Interviewer: The target is a thioredoxin-dependent peroxiredoxin from Chlorobiales, possibly one domain of it: MIEEGKIAPDFTLPDSTGKMVSLSEFKGRKVLLIFYPGDDTPVCTAQLCDYRNNVAAFTSRGITVIGISGDSPESHKQFAEKHKLPFLLLSDQERTVAKAYDALGFLGMAQRAYVLIDEQGLVLLSYSDFLPVTYQPMKDLLARIDAS

The starting binder is a nanobody: QVQLVESGGGVVQPGRSLRLSCAASGSFDRIFTMGWYRQAPGKQRELVASIDIYLPLINYADSVKGRFTISRDNSKNTMYLQMNSLKPEDTAVYYCYANAVLHDSSGIPETYDYWGQGTQVTVSS

Modelled complex:
Amino acid sequence: MIEEGKIAPDFTLPDSTGKMVSLSEFKGRKVLLIFYPGDDTPVCTAQLCDYRNNVAAFTSRGITVIGISGDSPESHKQFAEKHKLPFLLLSDQERTVAKAYDALGFLGMAQRAYVLIDEQGLVLLSYSDFLPVTYQPMKDLLARIDAS
Amino acid sequence: QVQLVESGGGVVQPGRSLRLSCAASGSFDRIFTMGWYRQAPGKQRELVASIDIYLPLINYADSVKGRFTISRDNSKNTMYLQMNSLKPEDTAVYYCYANAVLHDSSGIPETYDYWGQGTQVTVSS
Repeated sequence: MIEEGKIAPDFTLPDSTGKMVSLSEFKGRKVLLIFYPGDDTPVCTAQLCDYRNNVAAFTSRGITVIGISGDSPESHKQFAEKHKLPFLLLSDQERTVAKAYDALGFLGMAQRAYVLIDEQGLVLLSYSDFLPVTYQPMKDLLARIDAS
Repeated sequence: QVQLVESGGGVVQPGRSLRLSCAASGSFDRIFTMGWYRQAPGKQRELVASIDIYLPLINYADSVKGRFTISRDNSKNTMYLQMNSLKPEDTAVYYCYANAVLHDSSGIPETYDYWGQGTQVTVSS
């Protein structure tokens, strides 16, 4: 994982409609990047639905949540519609952003990882789940965010 | 840069409804917030309703909760304010607002506030 206290690497990725989104556009806002292995897998669905059900905890902290996976924009669109996810989902099909964040895991698959970026683009929190079958429940994620 | 054009204002009797529209156009990279402000004669401009698109979060002034509804149509780049159960105290000029990011000539992204010219809403018997 990239080092806390460093400037987050900038990137530009397509959203679920194909529109390009750059991290630098969010300067002045806190951003939580969630790297996840893939759409419609049981663990990723459970994770993002847990966060959806508790989205007020992010909004009350002024945190914009951005999900990043190797899935296509159309896959993200269907995934968000199916599960009513309120999060921006970005397509890292080449895994270049996951590589830049040191969030590539086994066989070049994206790890489940969490990167909190402050209003100036500084990494406040950076960690990953060791096993792909686990995720940080909302309570534990919030405790880490609040401690950072 | 962003241009905001309001429409839908007018004169109505108390208890009636109006729907305001705000069309956003021009060159911008991303809109983060859209909303409606209003200003009555002799008063300061106040927030009526806003959408923070990426949090996401919708805010309403207490005086309009339950009566007004803000919504957005991404396909038309248009925001709406449905104003139900209008009262004389809702009489004001209503301004569309947007906070958007643009890149300057050096390619550096900066955020800016944009305002429409306003549309008059008058509620009187």

Where do they meet?

Designer: Numbering each chain sequentially, the binder's CDR1 and CDR3 loops face a largely polar stretch around target Lys19, Glu25 and Arg29. CDR2 covers a more hydrophobic patch involving target Phe26, Ile63 and Pro86. All structures here are computed, and binding effects are predicted from them rather than measured.

Interviewer: What comes of histidine in place of Arg30 and glutamine in place of Phe32 in the binder?

Designer: Predicted binding is greatly reduced. Arg30 forms a salt bridge with target Glu25, and Phe32 rests against target Glu25, Phe26 and Arg29. The edited design has no reliable pose, perhaps because both charge pairing and aromatic packing suffer.

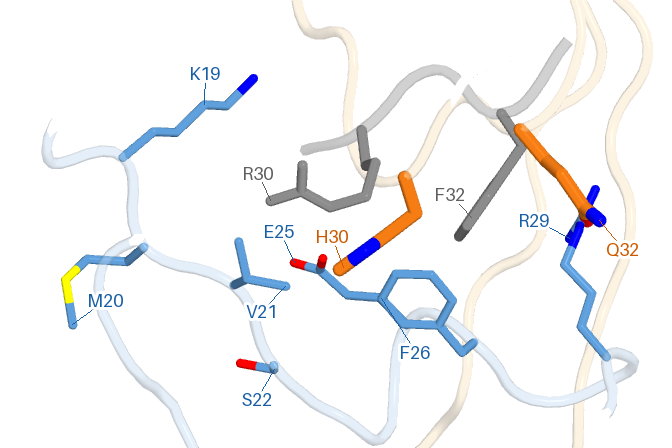
Histidine in place of Arg30 and glutamine in place of Phe32, overlaid on the earlier pose near target Glu25 and Phe26, with old side chains gray, new ones orange and target residues blue. The close-ups each come from a single predicted structure, whose polar contacts are dashed; a bond that most other predictions lack is treated as absent in the text.

Interviewer: And phenylalanine in place of Tyr54, with alanine in place of Leu55?

Designer: Predicted affinity is much lower. Tyr54 touches target Phe26 and Leu88, while Leu55 covers target Thr59, Gly62 and Ile63. The edits remove a hydroxyl and much of a hydrophobic side chain, and either could explain why no clear placement emerges.

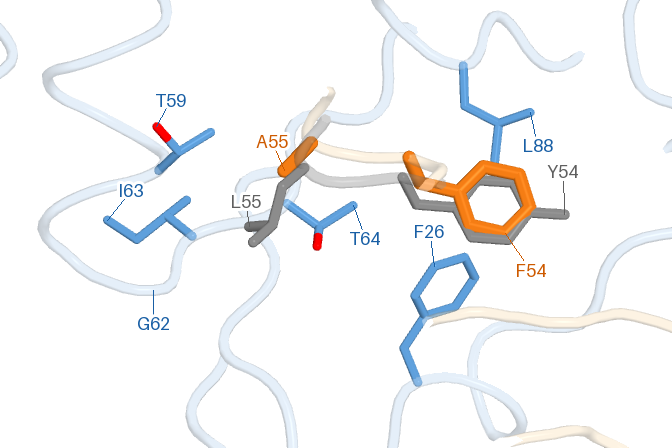
Phenylalanine in place of Tyr54 and alanine in place of Leu55, near target Phe26 and Ile63.

Interviewer: Isoleucine in place of Arg30, with phenylalanine in place of Leu55?

Designer: This design is predicted to bind far more weakly, and its position is uncertain. Isoleucine cannot keep the salt bridge to target Glu25, and a rigid ring may fit poorly where leucine meets target Gly62.

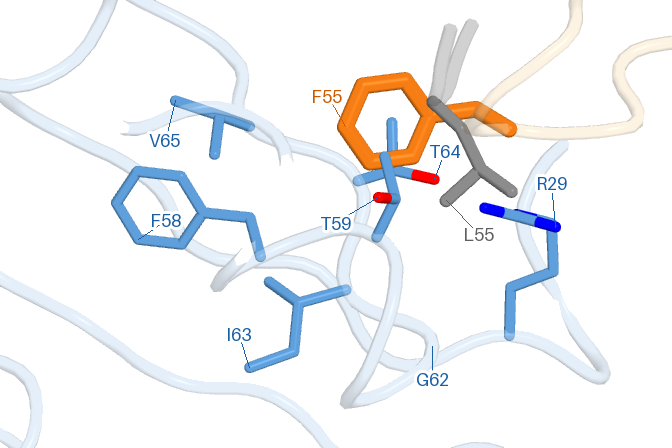
Phenylalanine in place of Leu55, near target Thr59, Gly62 and Ile63.

Interviewer: Valine in place of Phe32, with methionine in place of Leu55?

Designer: Predicted binding is sharply reduced, with no dependable new contacts. Both side chains stay hydrophobic, so shape may matter against target Phe26 and Ile63.

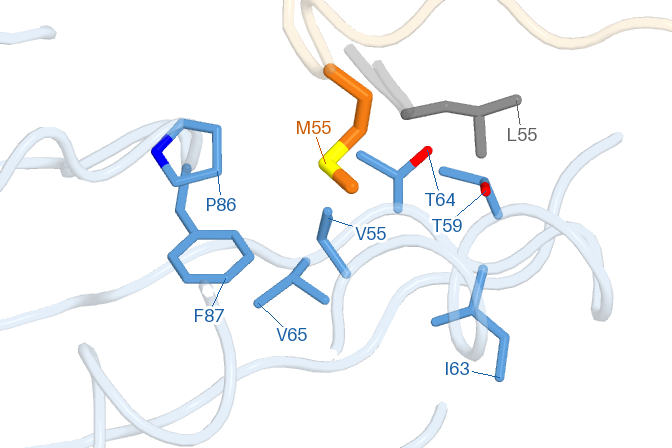
Methionine in place of Leu55, near target Thr59, Ile63 and Val65.

Interviewer: Tryptophan in place of Pro56, with aspartate in place of Asn99?

Designer: Predicted binding is improved, and both edits enter the running best. Proline touches only target Pro86. Tryptophan spreads across target Val55, Val65, Pro86 and Phe87, and hydrogen-bonds to the Pro86 backbone. Binder position 99 loses its hydrogen bond to target Arg29, which now forms a salt bridge with binder Asp52. Binder Phe28 and Tyr54 gain backbone hydrogen bonds to target Lys19 and Thr64, respectively. Covering more hydrophobic surface plausibly helps, though the edits' effects cannot be separated.

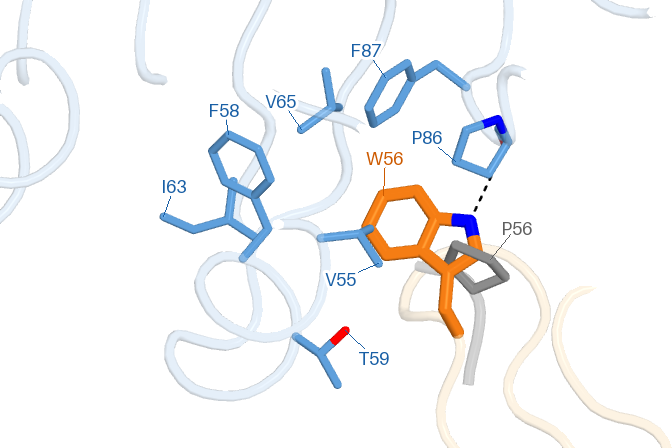
Tryptophan in place of Pro56, near target Val55, Val65, Pro86 and Phe87.

Interviewer: What about leucine in place of Phe32 and valine in place of Leu55?

Designer: Predicted affinity is far lower than for the running best, and no convincing pose appears. The smaller side chains may fall short of target Phe26 and Ile63, which the originals reach.

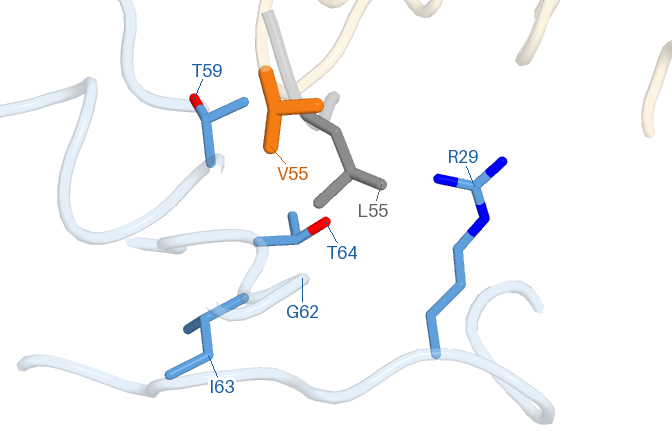
Valine in place of Leu55, overlaid on the earlier pose near target Gly62 and Ile63.

Interviewer: Serine in place of Asp52, with phenylalanine in place of Leu57?

Designer: Predicted binding is greatly reduced. Serine lacks the charge that pairs with target Arg29, and phenylalanine adds bulk where Leu57 meets target Thr59. With the pose unresolved, either remains a possible cause.

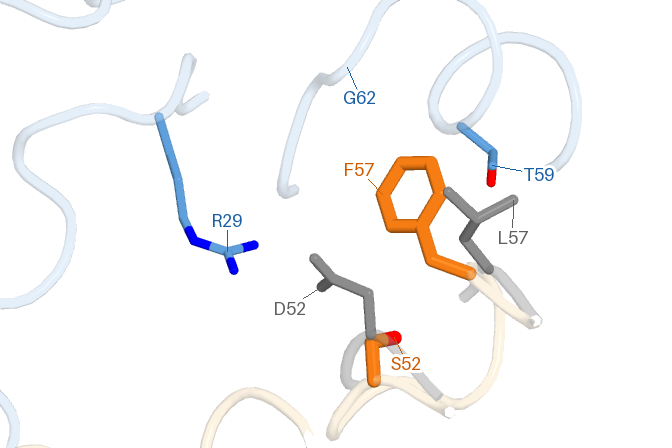
Serine in place of Asp52 and phenylalanine in place of Leu57, overlaid on the earlier pose near target Arg29 and Thr59.

Interviewer: Tyrosine in place of Phe28, with methionine in place of Leu55?

Designer: The design is predicted to bind much more weakly and cannot be placed reliably. The old residues make backbone hydrogen bonds to target Lys19 and Thr59, respectively. Those could survive in principle, but flexible methionine may fit target Gly62 and Ile63 less well than leucine.

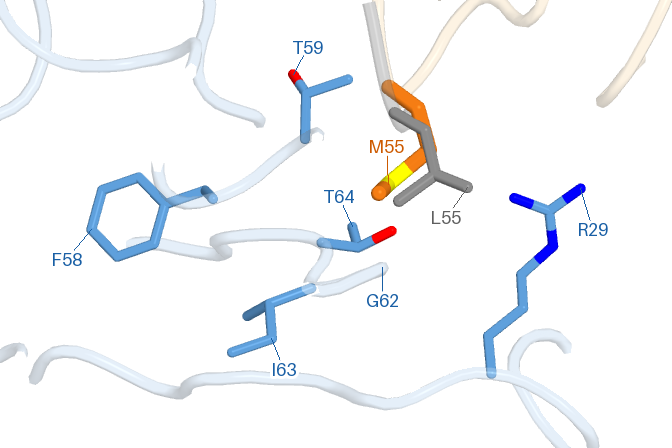
Methionine in place of Leu55, overlaid on the earlier pose near target Gly62 and Ile63.

Interviewer: Proline in place of Asp52, again with methionine in place of Leu55?

Designer: Predicted affinity is much lower, with no settled pose. Besides altering the side chain against target Ile63, this removes the charge facing target Arg29, and proline may distort CDR2.

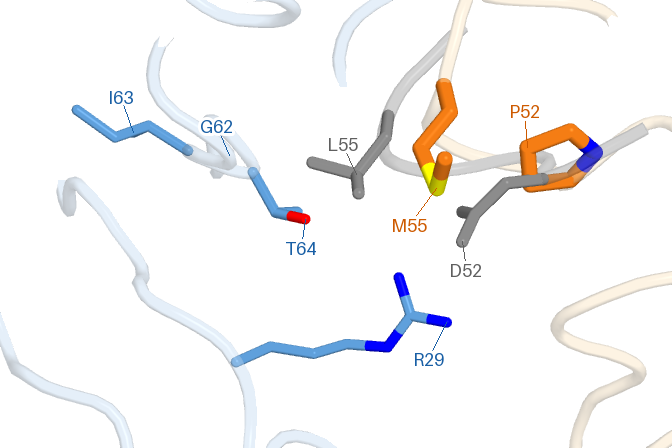
Proline in place of Asp52 and methionine in place of Leu55, overlaid on the earlier pose near target Arg29 and Ile63.

Interviewer: Isoleucine in place of Leu55, with proline in place of Trp56?

Designer: Predicted binding is strongly reduced, and the new contacts are uncertain. Restoring proline gives up the ring that reaches target Val65 and Phe87, while isoleucine's earlier branch may sit awkwardly beside target Gly62.

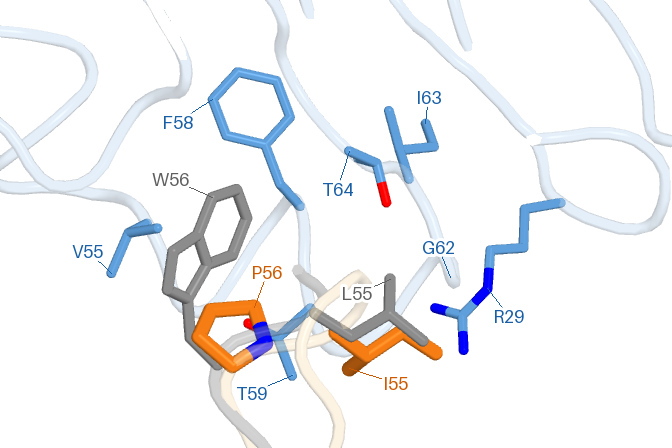
Isoleucine in place of Leu55 and proline in place of Trp56, overlaid on the earlier pose near target Val55 and Gly62.

Interviewer: How about tyrosine in place of Phe28 and arginine in place of His103?

Designer: Predicted affinity is higher, making this the running best. Histidine simply lies against target Glu25, whereas arginine forms a salt bridge with it and hydrogen-bonds to target Ser22. That may outweigh Tyr28 only grazing target Lys19, without the former backbone bond, and binder Asp29 now sitting near the like-charged target Glu25.

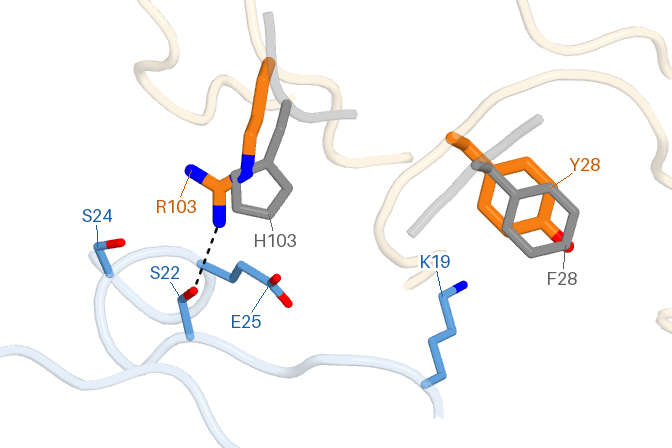
Tyrosine in place of Phe28 and arginine in place of His103, near target Lys19, Ser22 and Glu25.

Interviewer: Glutamate in place of Tyr54, with isoleucine in place of Leu55?

Designer: This design is predicted to bind far more weakly and lacks a trustworthy pose. Tyr54 lies against target Phe26 and Thr64, where burying a charge is probably costly, and reshaping Leu55 may contribute.

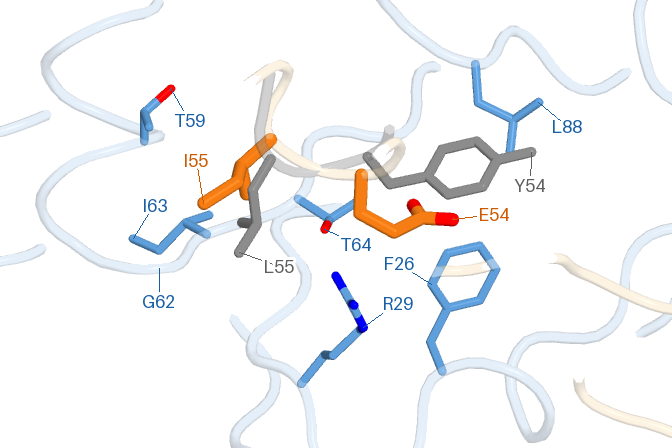
Glutamate in place of Tyr54 and isoleucine in place of Leu55, overlaid on the earlier pose near target Phe26 and Thr64.

Interviewer: Serine in place of Asp29, with leucine in place of Trp56?

Designer: Predicted binding is greatly reduced. Serine keeps the backbone hydrogen bond to target Lys19 and removes the like charge near target Glu25. Leucine, however, retains only packing against target Pro86, without the hydrogen bond, and binder Tyr54 loses its backbone bond to target Thr64. The shrunken CDR2 contact seems the likelier cause.

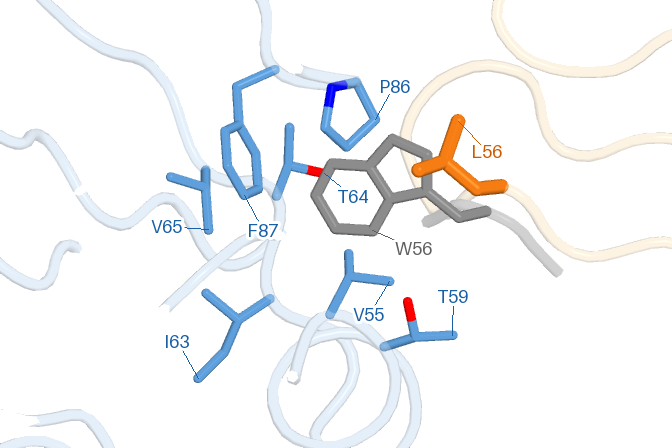
Leucine in place of Trp56, near target Val65, Pro86 and Phe87.

Interviewer: Serine in place of Asp29, with tyrosine in place of Arg103?

Designer: This design is predicted to bind more tightly and becomes the running best. Ser29 hydrogen-bonds to target Glu25, replacing a likely repulsion. Tyr103 gives up arginine's salt bridge and its bond to target Ser22, but both rests against and hydrogen-bonds to that glutamate. Neutral donors apparently suit it. Serine's presence here also points toward leucine as the previous design's problem.

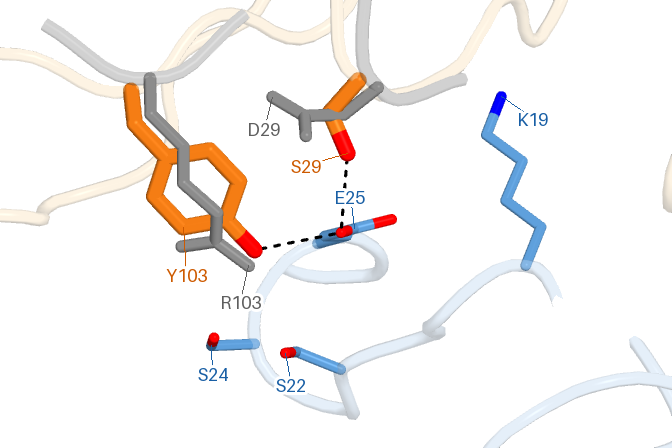
Serine in place of Asp29 and tyrosine in place of Arg103, near target Lys19 and Glu25.

Interviewer: Glycine in place of Ser29, with valine in place of Pro109?

Designer: Predicted affinity is lower. Glycine loses serine's hydrogen bonds and only brushes target Lys19. Valine makes no lasting contact where proline meets target Ser24 and Glu25, and binder Tyr103 loses its hydrogen bond to that glutamate. Both edits may loosen their loops.

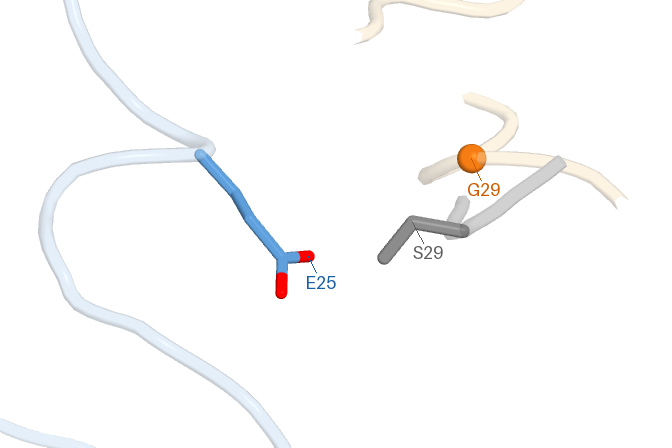
Glycine in place of Ser29, near target Glu25.

Interviewer: Arginine in place of Tyr54, with tyrosine in place of Ile108?

Designer: Predicted binding is sharply reduced, leaving no credible pose. Arginine removes the ring against target Phe26 and may repel target Arg29. Ile108 has no consistent target contact, so the contacts cannot explain its part.

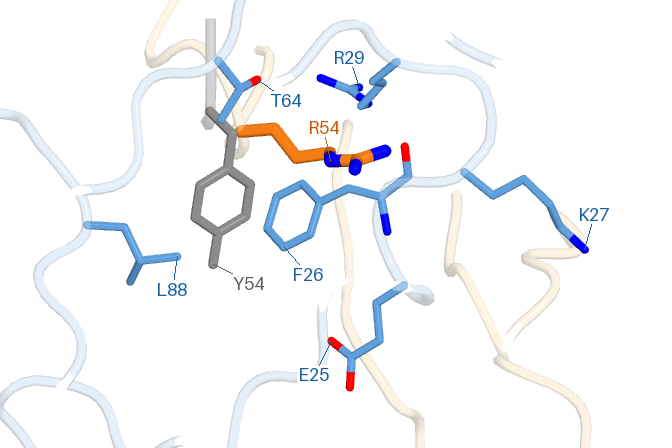
Arginine in place of Tyr54, overlaid on the earlier pose near target Phe26 and Arg29.

Interviewer: Which design is best overall?

Designer: The one carrying Tyr28, Ser29, Trp56, Asp99 and Tyr103: QVQLVESGGGVVQPGRSLRLSCAASGSYSRIFTMGWYRQAPGKQRELVASIDIYLWLINYADSVKGRFTISRDNSKNTMYLQMNSLKPEDTAVYYCYADAVLYDSSGIPETYDYWGQGTQVTVSS

It is predicted to bind far more tightly than the start, with moderate confidence in its interface.

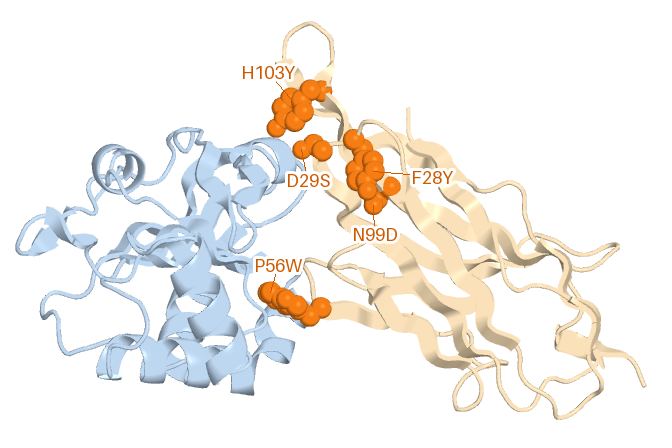
The whole final complex, with the target pale blue, the binder pale orange and side chains that differ from the start as orange spheres.

Interviewer: What does this target want from a binder?

Designer: The predictions favor a large aromatic at binder position 56, with tryptophan covering target Val55, Val65, Pro86 and Phe87. They favor keeping the binder's aromatic Phe32 and Tyr54 against target Phe26, Leu55 and Leu57 around target Thr59, and acidic Asp52 opposite target Arg29. Around target Glu25, they favor the binder's positive Arg30, hydroxyl-bearing Ser29 and Tyr103, and rigid Pro109.

Because the edits come in pairs, individual preferences are inferences. With that caution, the predictions argue against shrinking binder positions 32 or 56, putting a charge at 54, placing an acid beside target Glu25, or replacing binder Leu55, even with a similar hydrophobic residue.